User: What is the target?

Model: It is 2-amino-4-hydroxy-6-hydroxymethyldihydropteridine pyrophosphokinase from Ereboglobus, an enzyme of folate synthesis. Nothing here is measured: structures and binding effects alike are computational predictions.

User: The target sequence is: MSGCVAYISAGSNLGDREATLRGALRALGDAADVRVDAVSVIYETDPVGGVEQPAYLNLAARLGVGRSVSPEALLGEMQRIEHAFGRRRENEVRWGPRTLDLDLLLFGDVERASETLALPHPRMWERAFVLIPLREVAEVGLLGKLDQLSMTDPSVRLFSVNTRGWGGAGGR

The starting binder, a 67-residue minibinder, is: SEEELRKDLQILLKSIAFKAEILIENMAEAKKKGTFTKEAAENFREIGEHHFELDIPTLEEILEKHR

Here is the predicted structure of the unmutated complex.
């Protein structure tokens, strides 16, 4: 199966944040021709732009994607998963307490600059809450690039859950 | 080549050191805050174990690349 490697960032700051992230990774691993090959530890991070929100839990994952999966198809699946976890009550907005953010960071060497999809993700390189977990799951080539950009950041702290096996068989 | 292998291994070494630094900083902060409990210590151990489990496949990837 000659496909490629994709990288994602996942975040949640409402409700049972850990359960939301676990469910999202399982849903990704259940998608056709998508495997979750590695998952970082979970970090707790300060919200961007203020302290008026609960802290996020963030992680990064490495996905193996089959040859038939386009970047657009993967994004579509990720958006479907976000919707499923962000909306528990049909047609009601008074409580939809869980926020799940899935960002597609990289898809092999693909470059995209459309209104609906930008690859590499245009803001990933300046976000410690993305880069710190991403180092844990990056292939050697990407890891070399991250070493040139890496820094610790007090707004990104270990939360401490073993994510081994999230996303199904073969995941780390 | 030997140079390429050494470069890749040094990339892995820097990654290991970076993760260790994060762990050290978080342990120190927990100690400072008085939250370095038995549960916290076990949690830090599990994180270290997970990091090690991720490092092994990375080493194997390098070894396979250079066979």
């Amino acid at each position: 199966m000659s496909g490629c490697v994709a990288y994602i960032s996942a975040g949640s700051n409402l409700g049972d944040r850990e359960a939301t992230l676990r469910g999202a990774l399982r849903a990704l691993g259940d998608a056709a021709d998508v495997r979750v090959d590695a998952v970082s530890v979970i970090y707790e991070t300060d919200p961007v732009g203020g302290v008026e929100q609960p802290a996020y839990l963030n992680l990064a994952a490495r996905l193996g994607v089959g040859r038939s999966v386009s970047p657009e198809a993967l994004l579509g699946e990720m958006q479907r998963i976000e919707h499923a976890f962000g909306r528990r009550r049909e047609n009601e907005v008074r409580w939809g307490p869980r926020t799940l953010d899935l960002d597609l960071l990289l898809f092999g060497d693909v470059e995209r600059a459309s209104e609906t999809l930008a690859l590499p993700h245009p803001r990933m390189w300046e976000r410690a809450f993305v880069l710190i977990p991403l180092r844990e799951v990056a292939e050697v080539g990407l890891l070399g690039k991250l070493d040139q950009l890496s820094m610790t950041d007090p707004s990104v702290r270990l939360f401490s859950v073993n994510t081994r096996g999230w996303g199904g068989a073969g995941g780390r | 080549s030997e140079e390429e292998l050494r470069k890749d291994l040094q990339i892995l070494l820097k990654s290991i050191a970076f993760k260790a630094e994060i762990l050290i900083e978080n342990m120190a902060e927990a100690k400072k805050k008085g939250t370095f409990t038995k549960e916290a210590a076990e949690n830090f151990r599990e994180i270290g174990e997970h990091h090690f489990e991720l490092d092994i496949p990375t080493l194997e990837e390098i070894l396979e690349k250079h066979r």

Where does it sit?

Model: Its two helices lie across the target's helical residues from I132 to G144 and strand residues around L158, reaching nearby loops. This start is our working design.

User: Comment on whether mutating the binder from K to L at position 19, N to W at 43 and E to W at 53 favours binding.

Model: It strongly disfavours predicted binding. The variant has no reliable placement on the target. Originally, binder K19 touches target E136, N43 hydrogen-bonds to target S160 and the F159 backbone, and E53 pairs with target R164. Large nonpolar groups probably suit these polar partners poorly.

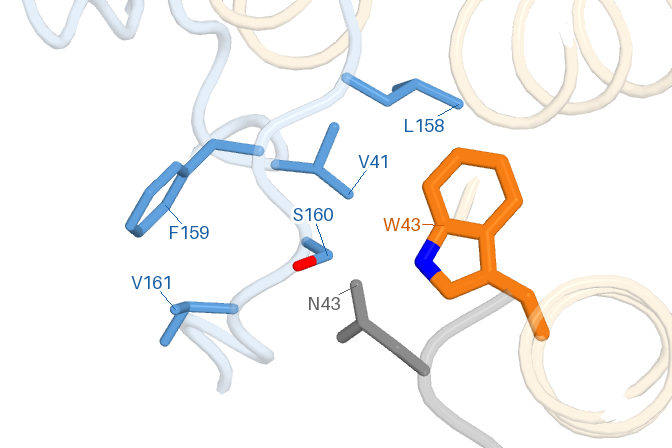
N to W at position 43, overlaid on the earlier pose near target F159 and S160, with the old side chain gray, the new one orange and target residues blue. Only one of the repeated predictions is pictured each time, with dashes for its possible hydrogen bonds; only those that persist from model to model count as bonds in the text.

User: Determine whether binding rises with K to I at position 19, I to M at 22 and E to D at 53.

Model: No, predicted binding falls sharply, again without a dependable pose. Aspartate may be too short to reach target R164, and methionine replaces a branched side chain resting on target L158. Both variants so far also remove binder K19, so the cause is unresolved.

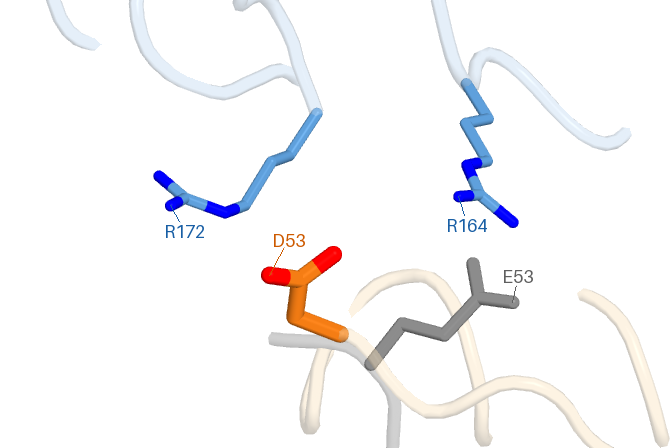
E to D at position 53, overlaid on the earlier pose near target R164 and R172.

User: Is S to D at position 15, I to Y at 22 and L to Q at 54 better, worse or the same?

Model: Better, by prediction, and this becomes the working design. Binder D15 keeps serine's contact with target L143 and adds a salt bridge to R135. Binder Y22 extends beyond target L158 to Y43, I132 and T152, hydrogen-bonding to the D153 and V156 backbones. Binder Q54 stays against target E136 and adds hydrogen bonds to its backbone and that of V39. Any of these could contribute.

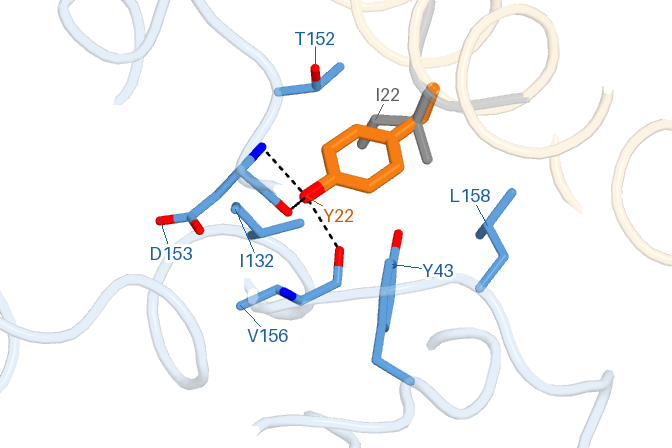
I to Y at position 22, with target Y43, I132, T152, D153, V156 and L158.

User: Comment on D to I at position 15 with N to F at 43.

Model: The pair heavily disfavours modelled binding, and no clear pose emerges. Isoleucine cannot form a salt bridge with target R135, and phenylalanine's ring cannot replace asparagine's hydrogen bond to the target F159 backbone.

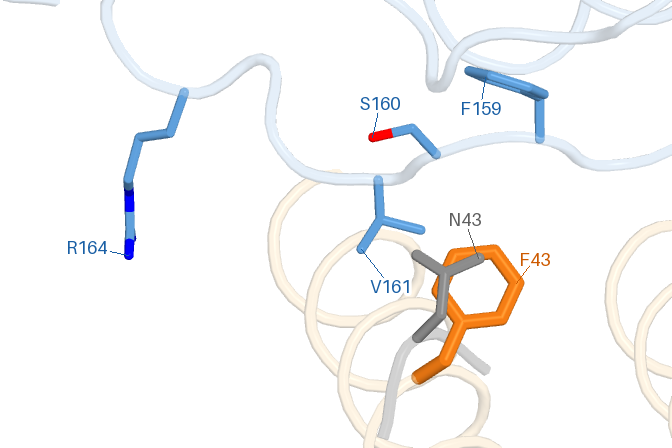
N to F at position 43, near target F159, S160 and V161.

User: Does binding rise with F to W at position 44 and E to I at 61?

Model: No, it is predicted to fall steeply. Binder F44 only grazes target L158, and E61 lies against the like-charged target E139. Neither replacement holds a lasting target contact. These small changes do not explain so large a drop.

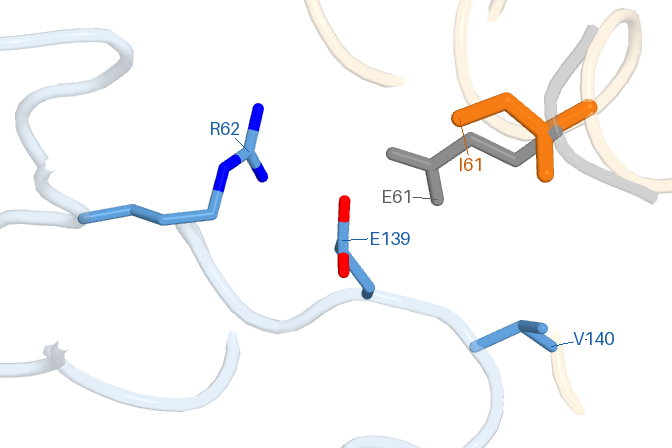
E to I at position 61, near target R62, E139 and V140.

User: How does D to Y at position 15 with N to L at 43 compare with the working design?

Model: Far worse in the prediction, with no trustworthy placement. The charge facing target R135 goes again. Leucine is about asparagine's size but lacks its amide, hinting that hydrogen bonding near target F159 matters, although the mutations are not separated.

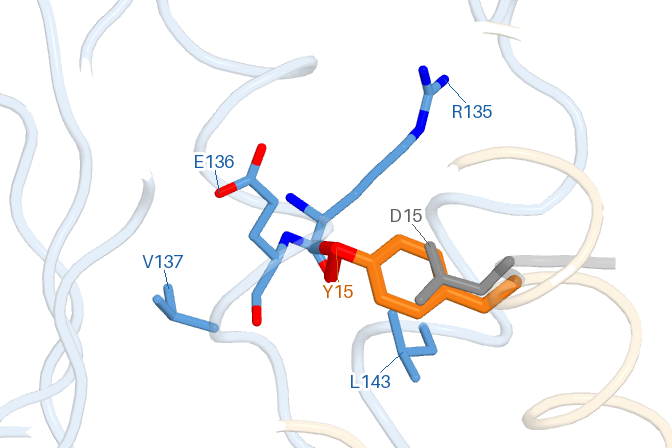
D to Y at position 15, near target R135, E136 and L143.

User: Comment on D to Y at position 15, F to H at 44 and E to K at 61.

Model: They strongly disfavour computed binding. Binder Y15 trades the salt bridge to target R135 for broad contact, including backbone hydrogen bonds to L146 and D147. Binder K61 pairs with target E139, while H44 brushes target S160 instead of L158. However, the pose shifts and binder F18 loses target R135 and S150, which may outweigh the gains.

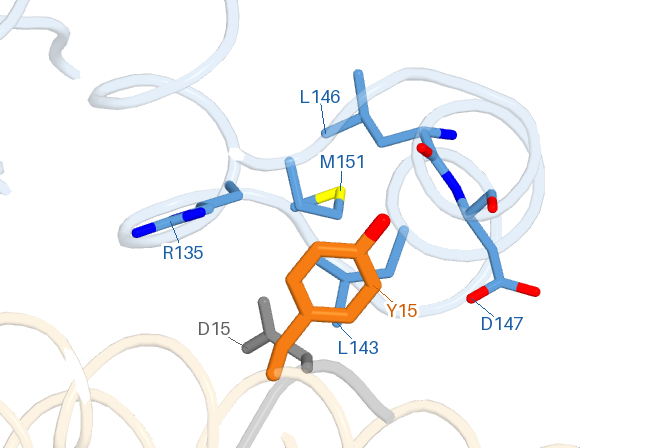
D to Y at position 15, with target R135, L143, L146, D147 and M151.

User: Determine whether binding rises with K to Y at position 14, E to Y at 25 and E to D at 46.

Model: No, predicted binding drops greatly, and the pose becomes uncertain. Tyrosine cannot keep binder K14's salt bridge to target D147, one plausible cause. The other mutations alter side chains touching target T152 and V161.

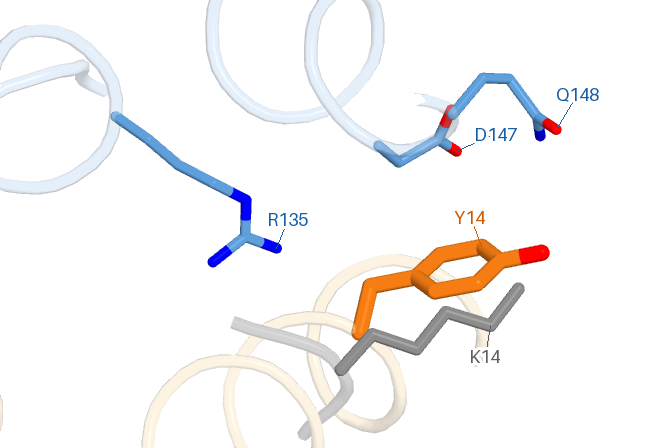
K to Y at position 14, near target R135, D147 and Q148.

User: Is F to E at position 18 with N to Q at 26 better, worse or the same?

Model: Much worse, as modelled. Binder F18 nestles among target I132, R135, L149, S150 and M151, whereas glutamate keeps only a salt bridge to R135. The longer binder Q26 still touches target L158 but loses the hydrogen bond to its backbone. A charge pair apparently cannot make up for these losses.

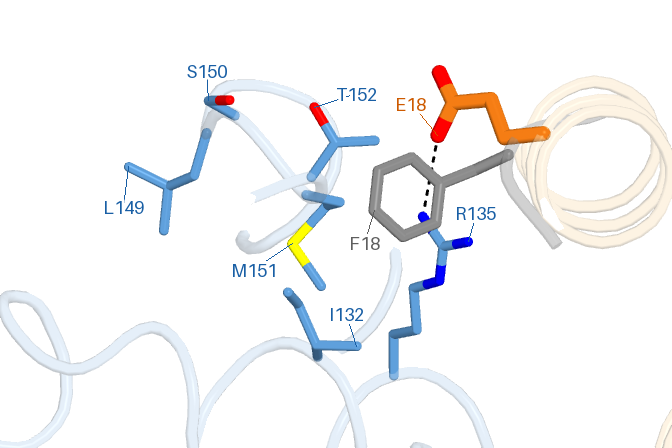
F to E at position 18, with target I132, R135, L149, S150 and M151.

User: Comment on D to S at position 15, H to Q at 50 and Q to F at 54.

Model: They disfavour predicted binding. Serine gives up the bridge to target R135. Binder Q50 stays on target V41 but swaps a hydrogen bond to the V39 backbone for one to T163. Binder F54 touches target V39, S40 and E136 without glutamine's hydrogen bonds. The lost polar links may be responsible.

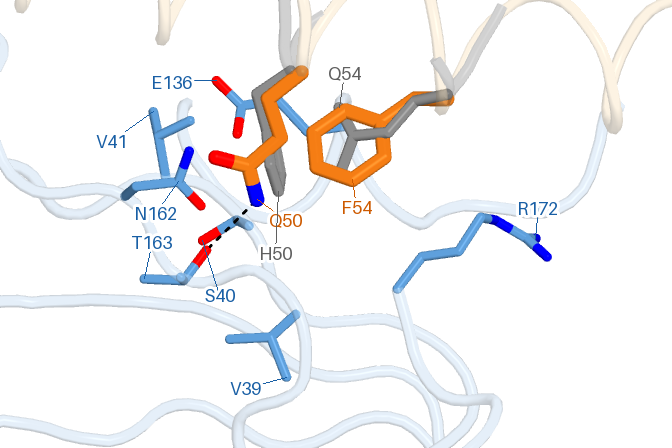
H to Q at position 50 and Q to F at 54, with target V39, S40, V41, E136 and T163.

User: Does binding rise with H to V at position 50 and H to F at 51?

Model: Yes, it is predicted to rise, making this the working design. Binder V50 stays against target V41 and V161, while F51 reaches beyond target E136 to V41 and L158. Both histidines' hydrogen bonds disappear, but binder Q54 gains one to the target E136 side chain. Nonpolar groups seem to suit this valine and leucine patch.

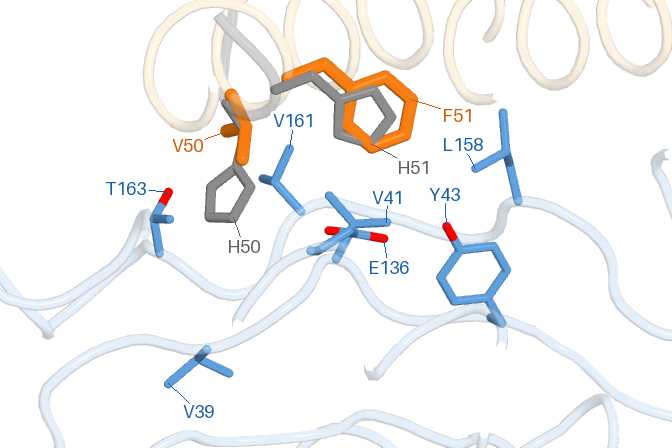
H to V at position 50 and H to F at 51, with target V41, E136, L158 and V161.

User: How does E to I at position 25 with E to V at 61 compare?

Model: About the same in the model, so it is not carried forward. Isoleucine keeps the contact with target T152. Valine loses touch with target E139 and V140, perhaps balancing a lost backbone hydrogen bond against relief from charge repulsion.

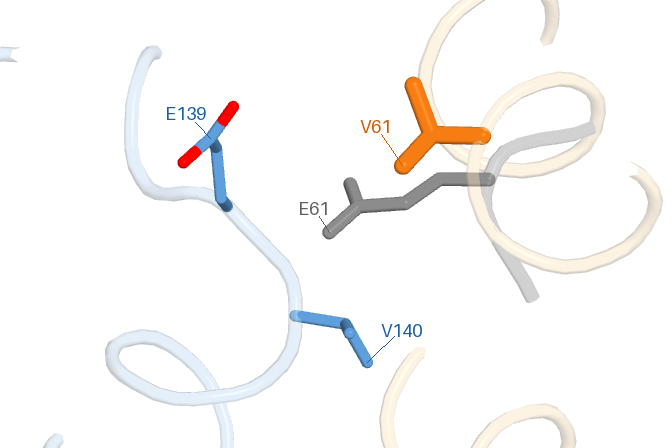
E to V at position 61, near target E139 and V140.

User: Comment on F to W at position 18, E to Y at 25 and F to W at 51.

Model: They disfavour computed binding. Binder W18 keeps target I132, R135 and M151 but loses S150, and Y25 stays on target T152. Binder W51 adds a hydrogen bond to target E136, while Q54 loses its own. The larger rings may together unsettle their neighbours.

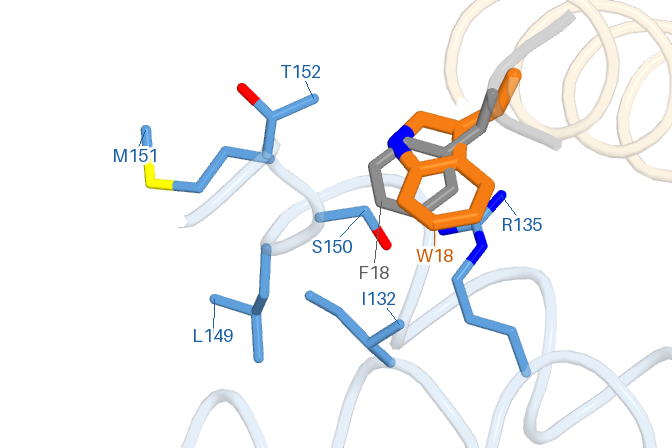
F to W at position 18, with target I132, R135, S150 and M151.

User: Determine whether binding rises with D to S at position 15, Y to L at 22 and Q to L at 54.

Model: No, predicted binding falls. Binder S15 lacks the bridge to target R135, and L54 lacks the hydrogen bond to target E136. Binder L22 retains target Y43 and L158 but sheds tyrosine's wider contacts and hydrogen bonds. Each mutation removes polar links, so none stands out.

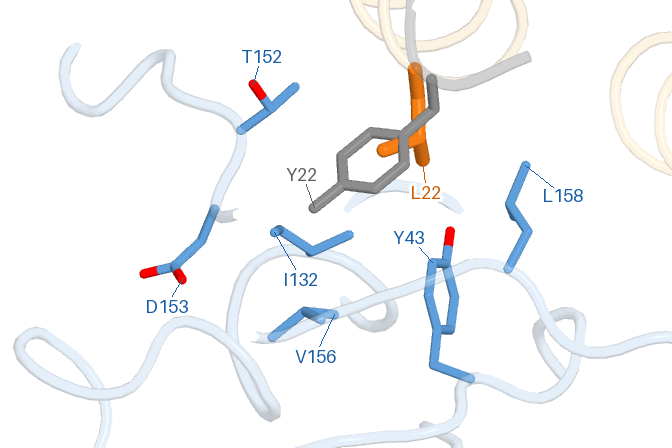
Y to L at position 22, with target Y43, I132, T152, D153, V156 and L158.

User: Is Y to L at position 22, F to Y at 36 and P to A at 57 better, worse or the same?

Model: Better, by prediction, and it becomes the working design. Binder L22 rests on target Y43, T152 and L158, so tyrosine's hydrogen bonds look dispensable. That points to position 15 or 54 for the previous decline. Binder Y36, in the loop, makes no lasting contact, and A57 skims target R172 as proline does. Removing proline may steady the second helix, but the contacts leave the gain unexplained.

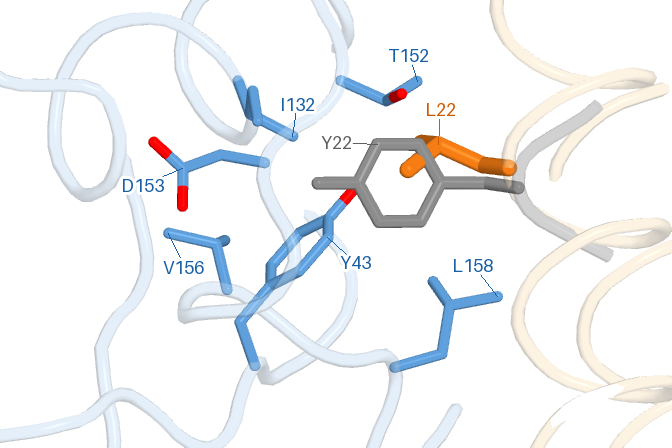
Y to L at position 22, with target Y43, T152 and L158.

User: Comment on F to W at position 18 with V to A at 50.

Model: The pair neither favours nor disfavours predicted binding appreciably, so the working design stands. Binder W18 keeps target I132, R135 and T152 but loses S150 and M151, while A50 only just reaches target V41. Both substitutions seem tolerated here.

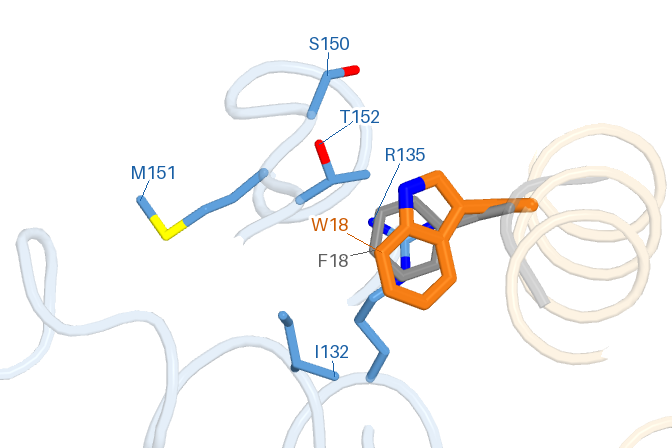
F to W at position 18, with target I132, R135, S150, M151 and T152.

User: Which design is best overall?

Model: The working design, which has a confidently modelled interface and is predicted to bind far better than the start. It carries D15, L22, Y36, V50, F51, Q54 and A57.

Its sequence is: SEEELRKDLQILLKDIAFKAELLIENMAEAKKKGTYTKEAAENFREIGEVFFEQDIATLEEILEKHR

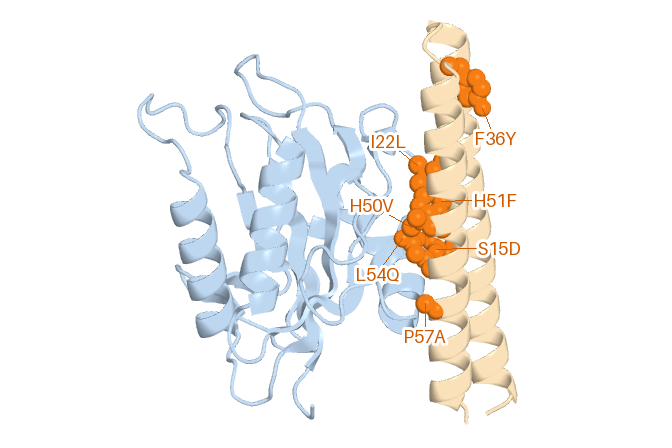
The final complex, with the target pale blue, the binder pale orange and side chains that differ from the start as orange spheres.

User: What does this target want from a binder?

Model: The predictions favour a nonpolar centre: an aromatic ring at binder position 18 against target I132 and R135, leucine at 22 on target Y43 and L158, and a small nonpolar residue at 50 with phenylalanine at 51 over target V41. Around it, they favour aspartate at 15 for target R135, glutamine at 54 for target E136, and asparagines at 26 and 43 for the target L158 and F159 backbones. Positions 25 and 61 look more forgiving.

They disfavour variants with a charge at 18, nonpolar replacements at 43, bulky groups at 15, or changes to F44. Because mutations come in groups, each single-position preference remains an inference.